# A nanobody against a fungal Smr domain

The target is an Smr domain-containing protein from Russulaceae, possibly a single domain of a longer chain. The binder is a nanobody, numbered sequentially rather than by an antibody scheme.

Target: MHVCLAHNLQIEERTIDVHRLKTREAIRKAEIAIRDALAAGDTRLRVICGSGNHSLGKIPSLKLALVAAMEQHRIETEVDPYNPGVLNIKLPIS

Starting design: QVQLVESGGGLVQPGGSLRLSCAASGFTLSRADMYWVRQAPGKGPEWLSHMYTILSFIKYTDSVKGRFTISRDNAKNTLYLQMNSLKPDDTAVYYCVANLNSFSRIYYWGQGTQVTVSS

Backbone model:
Amino acid sequence: MHVCLAHNLQIEERTIDVHRLKTREAIRKAEIAIRDALAAGDTRLRVICGSGNHSLGKIPSLKLALVAAMEQHRIETEVDPYNPGVLNIKLPIS
Amino acid sequence: QVQLVESGGGLVQPGGSLRLSCAASGFTLSRADMYWVRQAPGKGPEWLSHMYTILSFIKYTDSVKGRFTISRDNAKNTLYLQMNSLKPDDTAVYYCVANLNSFSRIYYWGQGTQVTVSS
Repeated sequence: MHVCLAHNLQIEERTIDVHRLKTREAIRKAEIAIRDALAAGDTRLRVICGSGNHSLGKIPSLKLALVAAMEQHRIETEVDPYNPGVLNIKLPIS
Repeated sequence: QVQLVESGGGLVQPGGSLRLSCAASGFTLSRADMYWVRQAPGKGPEWLSHMYTILSFIKYTDSVKGRFTISRDNAKNTLYLQMNSLKPDDTAVYYCVANLNSFSRIYYWGQGTQVTVSS
């Protein structure tokens, strides 16, 4: 009797969560994840950075810092259209 | 006009070394994703090394990792492939390839340079 194992691989979009990290550590973790994604041939990376504080007058400094850091490396980002606490990073199609 | 011109191929003994060059014109090499691809007789193309603009990330296929090194000279707008510990299986035409827009699948190919590793 032949048993055929069908692996229905659930394609999980690469995601890291940096919302509780300090800015330098969040940027470093994002760069590591980008290198891992490039090595694996992934074309997208999701970064959970949070949408901001409930505190009046607070600016979501982590998100802004991540966007600025990515722009310095010519890495295109966009805020997820369905989750403002997520940055989507676009990687080469290769 | 995008152009890639490879040179430096030739006949080499097993265990030897060669350095391939790829002179690029019509675009700035440091702003493109660059590749070395080889094609041996009767085989499909093998993408050996990738030099991405993002984070200056470099990766290699397993068959050449540790033996081949991709590099560039921005002042000369030239890409290199240093090939060490060459084996007969490395015999192929070697191509320099460029992608000017990381989100397209448009690749520019050079004419190729022949590398022959004779036992």

Every structure and binding outcome here comes from computation, not experiment.

The starting design rests its CDR2 loop on a helical patch. Its Ile54, Leu55 and Phe57 together cover a surface including target Ile34, Arg35, Leu38 and Ala39, while its Lys59 hydrogen-bonds to the backbone of target Leu38. Binder Tyr52 and CDR3 meet the target's C-terminal tail, from Lys90 to Ser94. In CDR1, Arg31 lies near target Arg74.

## Trial 1: F57E

In the F57E variant, the predicted interaction with the target is weakened. Binder Phe57 lies against target Arg35, Leu38 and Ala39, whereas the variant has no reliable pose. Glutamate could in principle pair with the arginine, but probably makes a poor cover for the two nonpolar residues.

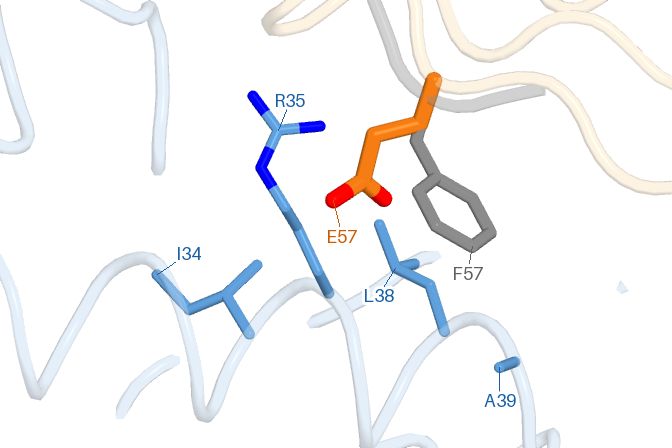
F57E overlaid on the earlier pose near target Arg35, Leu38 and Ala39, with the old side chain gray, the new one orange and target residues blue. Here and below, any dashes link polar atoms that lie close in one sampled model; the text counts only contacts that most of the models share.

## Trial 2: K59W

With K59W in the binder, predicted affinity falls. Binder Lys59 donates a hydrogen bond to the backbone of target Leu38, and the bulky, rigid tryptophan is unlikely to reproduce that reach. No dependable pose emerges to confirm this.

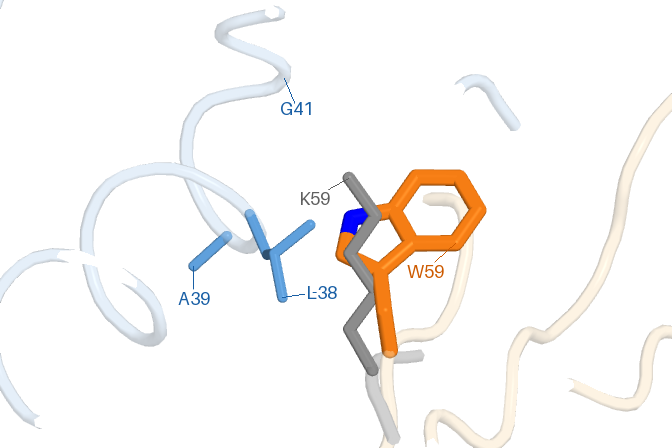
K59W beside target Leu38, Ala39 and Gly41.

## Trial 3: I54L/S104H

The computed verdict on I54L/S104H is detrimental. Binder Ile54 nestles against target Leu38, Ile75 and Pro92, while Ser104 only grazes target Ile93. Altered branching at 54 or added bulk at 104 could be responsible, but the variant's placement is too uncertain to tell.

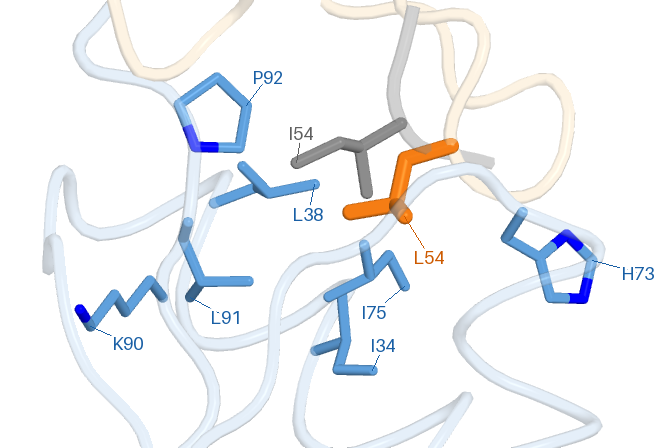
I54L among target Leu38, Ile75 and Pro92.

## Trial 4: Y35S

Predicted binding improves after Y35S, which becomes the running best. Binder Tyr35 only brushes target Ser94, and the serine makes no consistent target contact. The contacts do not explain the gain, though removing a large ring might let neighboring side chains settle differently.

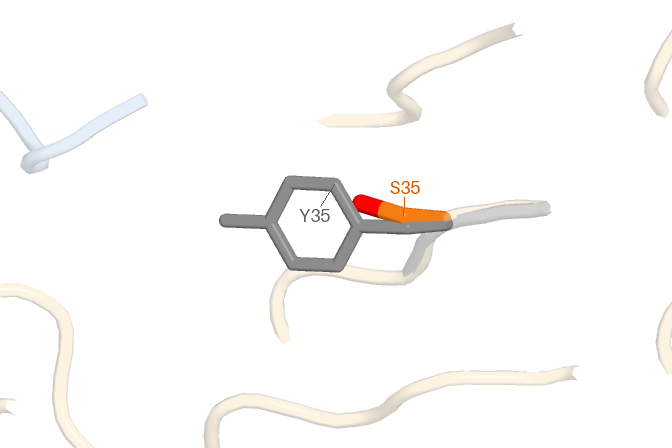
Y35S, with the old binder overlaid on the new pose and no target residue close enough to draw.

## Trial 5: L55Y

The binder bearing L55Y is predicted to bind far worse than the running best. Its Leu55 fits among target Glu31, Ile34, Arg35 and His73, and its backbone hydrogen-bonds to target Arg35. The variant cannot be placed with confidence, suggesting that this site suits a compact aliphatic group better than a long phenol.

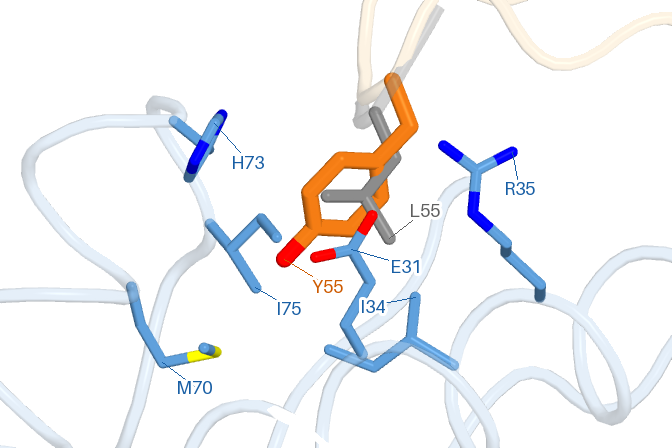
L55Y among target Glu31, Ile34, Arg35 and His73.

## Trial 6: S102G/F103Y

For S102G/F103Y, the prediction is better binding, and both substitutions are carried forward. Binder Ser102 rests on target Pro92, whereas Gly102 makes a main-chain hydrogen bond with target Ile93. Tyr103 keeps the phenylalanine's packing on target Glu76, Lys90 and Leu91, adds Pro92, and hydrogen-bonds to the backbones of Glu76 and Lys90. Binder Tyr52 and Ile54 also gain contacts, with target Ser94 and Leu38 respectively. A hydroxyl anchoring an already seated ring is a plausible benefit, although this trial cannot separate the two changes.

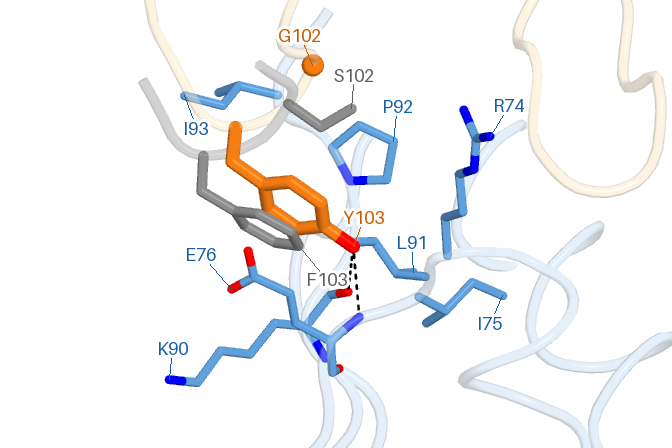
S102G/F103Y near target Glu76, Lys90, Leu91, Pro92 and Ile93.

## Trial 7: K59V/Y103I

In the K59V/Y103I variant, the modelled interaction is greatly weakened, and no credible pose remains. Neither new side chain can replace the hydrogen bonds that binder Lys59 makes to target Leu38, or Tyr103 to target Glu76 and Lys90. Either loss could matter.

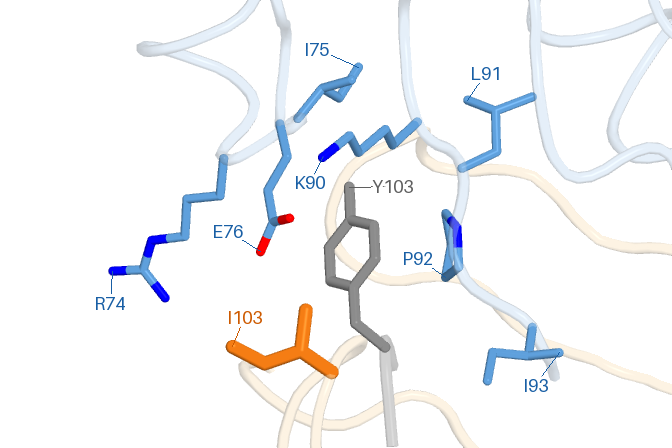
Y103I overlaid on the earlier pose near target Glu76, Lys90, Leu91 and Pro92.

## Trial 8: D33N

When D33N enters the binder, predicted affinity holds, and the substitution is not kept. Binder Asp33 skims target Pro92, and the neutral asparagine also lightly touches target His73 and Arg74. The pose shifts, bringing binder Trp47 and His50 onto target Ile93 and letting Tyr52 hydrogen-bond to that residue's backbone. Meanwhile, binder Tyr52 leaves target Ser94, and Ile54 leaves target Leu38 and Pro92. Gains and losses appear to cancel.

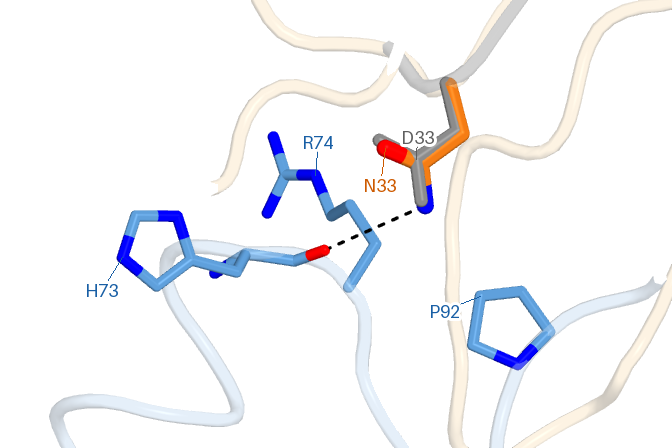
D33N near target His73, Arg74 and Pro92, with the old binder overlaid on the new pose.

## Trial 9: Y52F

Y52F is computed to be inconsequential, so tyrosine stays. Both binder rings lie against target Leu38, Pro92 and Ser94, suggesting that the hydroxyl contributes little in this pose.

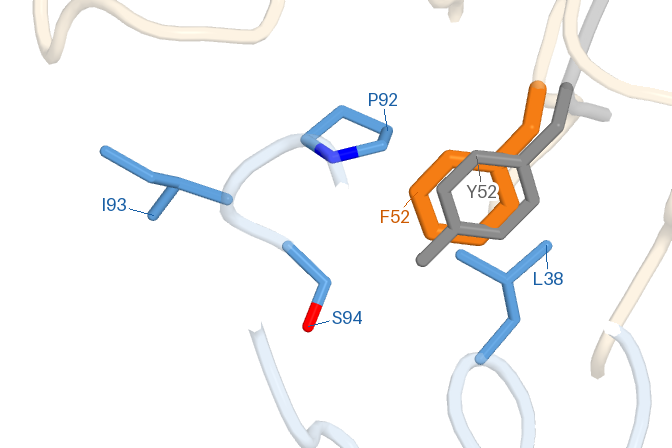
Y52F beside target Leu38, Pro92 and Ser94.

## Trial 10: F57L/Y103F

Predicted binding drops sharply after F57L/Y103F. The binder gives up the ring covering target Arg35, Leu38 and Ala39, along with the hydroxyl reaching the backbones of target Glu76 and Lys90. Without a trustworthy pose, the cost cannot be divided between these seemingly conservative changes.

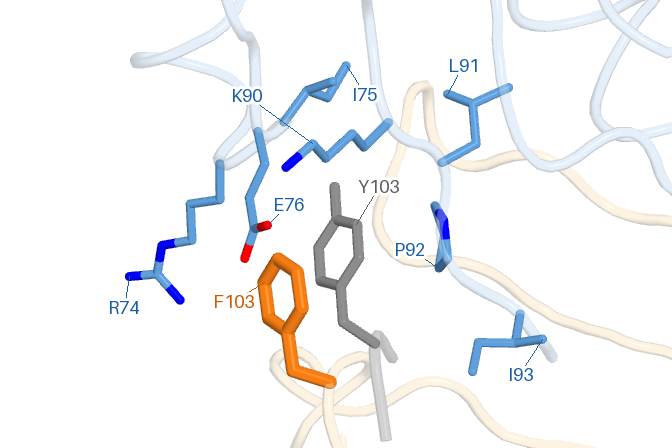
Y103F overlaid on the earlier pose near target Glu76, Lys90, Leu91 and Pro92.

## Trial 11: K59L

The binder bearing K59L is expected to bind far less well than the running best. Its Leu59 touches target Ala39 but forfeits the hydrogen bond to target Leu38. Together with the tryptophan and valine variants, this suggests that a long, flexible donor is worth more here than hydrophobic contact.

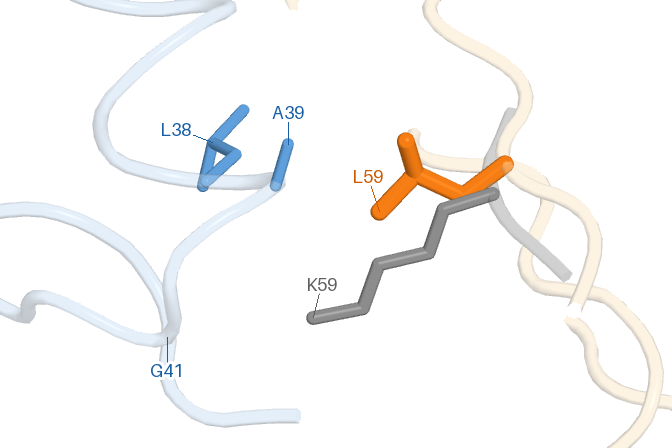
K59L beside target Leu38, Ala39 and Gly41.

## Trial 12: L55R/R105F

For L55R/R105F, the prediction is much worse binding. The binder's snug Leu55 becomes a positive charge beside target Arg35, and its Arg105, which leans on target Ile93, becomes a rigid ring. Repulsion at 55 is plausible, but the variant has no reliable pose and neither change is isolated.

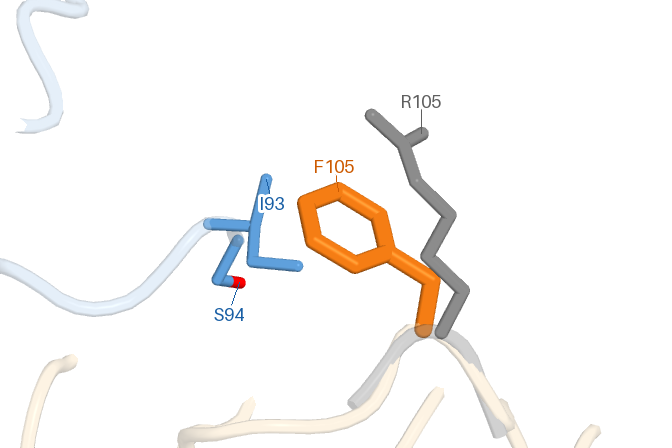
R105F overlaid on the earlier pose near target Ile93 and Ser94.

## Trial 13: F57L/Y107R

In the F57L/Y107R variant, the predicted interaction is much weaker. Binder Leu57 still meets target Arg35 and Leu38 but no longer reaches Ala39, and binder Tyr52 loses target Leu38 and Pro92. Position 107 stays peripheral, with tyrosine grazing target Ser94 and arginine also grazing Ile93. Both F57L combinations fare badly, which implicates the lost ring without proving it responsible.

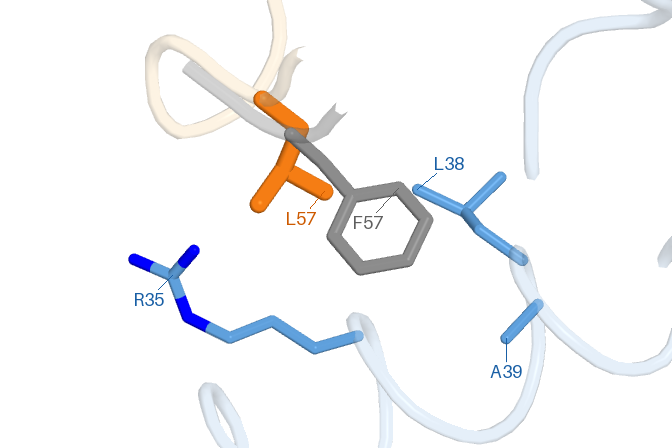
F57L against target Arg35, Leu38 and Ala39.

## Trial 14: S104T

With S104T in the binder, predicted affinity is essentially unchanged, and serine is retained. Either side chain makes only glancing contact with target Ile93, so the extra methyl group seems to have little to engage.

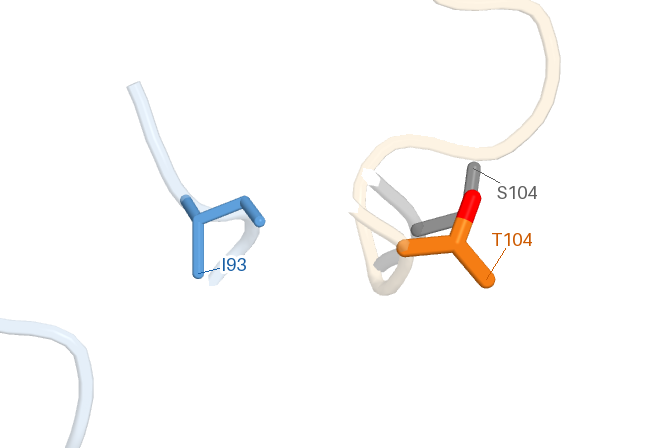
S104T near target Ile93.

## Trial 15: G102S

The computed verdict on G102S is neutral, and glycine stays. Binder Ser102 keeps the main-chain hydrogen bond with target Ile93 and adds packing on Pro92, while binder Tyr52 and Ile54 both lose target Leu38, and Tyr52 also loses Ser94. Because this reversal costs nothing clear, F103Y probably supplied most of the gain in trial 6.

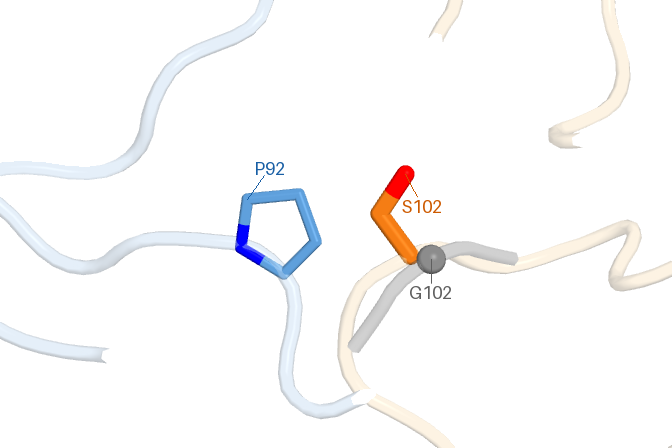
G102S beside target Pro92.

## Trial 16: D33G/L55S

Predicted binding is greatly reduced after D33G/L55S, with no convincing pose. Binder Asp33 has little target contact to lose, whereas serine at 55 is too small to fill leucine's place among target Glu31, Ile34, Arg35 and His73. That vacancy is the likelier cause, though glycine could also loosen CDR1.

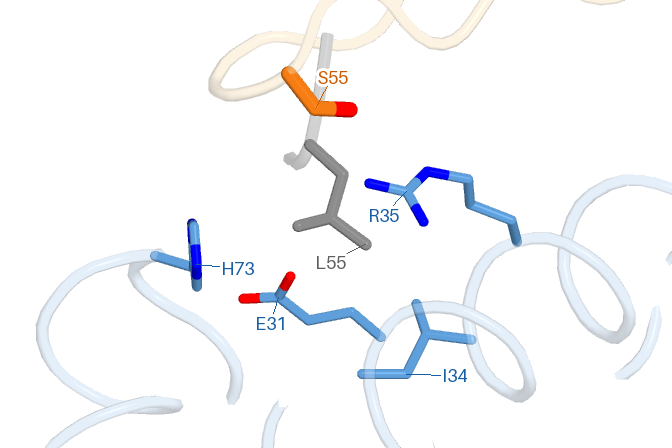
L55S overlaid on the earlier pose among target Glu31, Ile34, Arg35 and His73.

## Trial 17: G102W/Y103K

The binder bearing G102W/Y103K is predicted to hold the target far less tightly than the running best. Its Trp102 takes over the surface Tyr103 covered, on target Glu76, Lys90, Leu91 and Pro92, and its Lys103 forms a salt bridge with target Glu76. However, the hydrogen bonds from both positions to the target backbone disappear, and the new contacts apparently do not compensate.

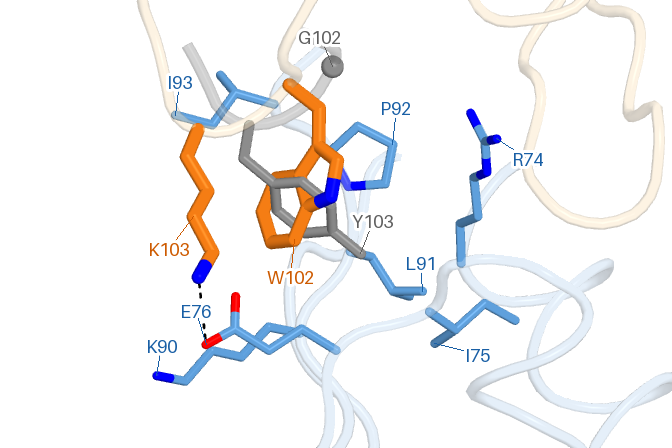
G102W/Y103K near target Glu76, Lys90, Leu91 and Pro92.

## Trial 18: R31E/D33N

For R31E/D33N, the prediction is better binding, and the pair joins the running best. Binder Arg31 faces a like charge in target Arg74, whereas glutamate forms a salt bridge and a backbone hydrogen bond with it. Binder Asn33 now hydrogen-bonds to the backbone of target His73, where aspartate only skimmed target Pro92. The pose shifts, with the same exchange of contacts around target Ile93 and Leu38 as in trial 8. Since D33N alone is neutral, the charge reversal probably supplies the gain, although it may need the asparagine beside it.

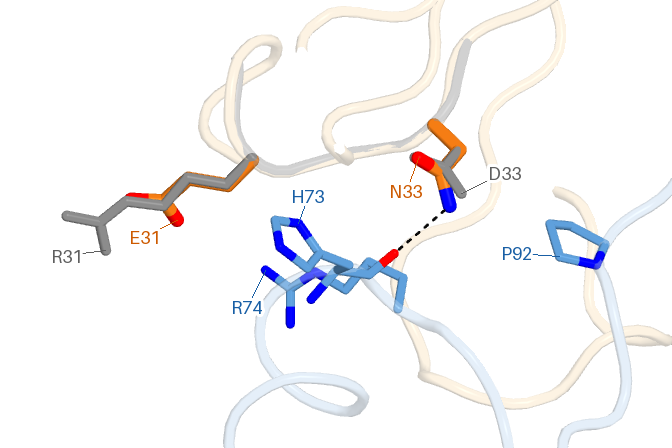
R31E/D33N near target His73, Arg74 and Pro92, with the old binder overlaid on the new pose.

## Trial 19: Y103F/S104T

In the Y103F/S104T variant, the predicted interaction is greatly weakened. In the running best, binder Tyr103 and Ser104 merely brush target Glu76. The pose now shifts, so that Phe103 settles on target Lys90, Leu91 and Pro92, and Thr104 grazes target Ile93. Binder Ile54 and Leu55 regain some packing, but CDR1 loses its salt bridge and hydrogen bonds to target Arg74 and His73. The damage therefore seems indirect, and neither substitution is tested alone in this pose.

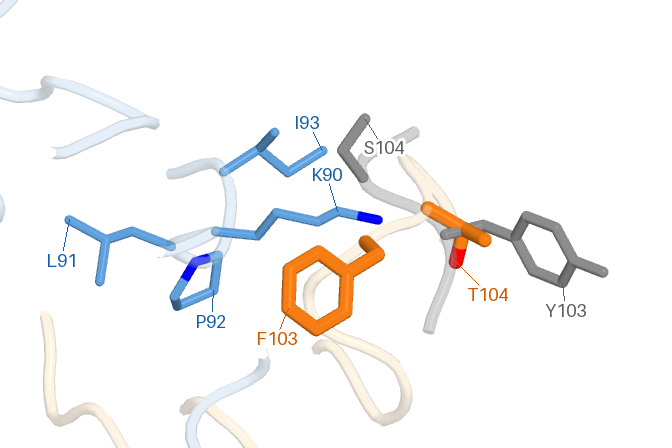
Y103F/S104T near target Lys90, Leu91, Pro92 and Ile93, with the old binder overlaid on the new pose.

## The overall best

The best design comes from trial 18 and carries R31E/D33N/Y35S/S102G/F103Y. It is predicted to bind far better than the start, and its modelled interface is moderately confident.

Final design: QVQLVESGGGLVQPGGSLRLSCAASGFTLSEANMSWVRQAPGKGPEWLSHMYTILSFIKYTDSVKGRFTISRDNAKNTLYLQMNSLKPDDTAVYYCVANLNGYSRIYYWGQGTQVTVSS

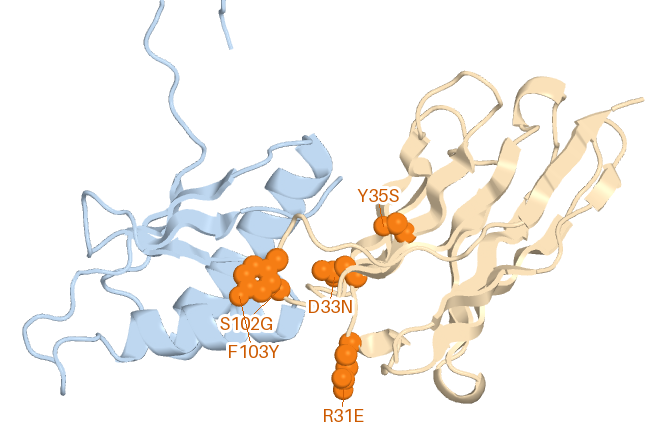
The whole final complex, with the target pale blue, the binder pale orange and side chains that differ from the start as orange spheres.

## What this target wants from a binder

On the target's helical patch, the predictions favor closely fitted nonpolar side chains from CDR2. Binder Ile54 and Leu55 cover target Glu31, Ile32, Ile34, Arg35 and His73, while the ring of Phe57 spans target Arg35, Leu38 and Ala39. Binder position 59 favors lysine, which reaches the backbones of target Leu38 and Ser94.

Along the target's His73 to Glu76 stretch, the predictions favor polar partners. These are an acid at binder position 31 opposite target Arg74, accompanied by Asn33, and hydrogen bonds from binder Thr53, Leu100 and Gly102, the last two through their backbones. The target's tail, especially Ile93, is held by binder Trp47, His50, Tyr52 and Tyr107.

Elsewhere in the binder, the models favor serine over tyrosine at 35, a small residue at 102 and tyrosine at 103, although the latter's direct role depends on the pose. They disfavor a positive charge facing target Arg74, hydrophobic replacements for Lys59, loss of the ring at 57, and bulky, charged or very small residues at 55, though several of these were tried only in pairs.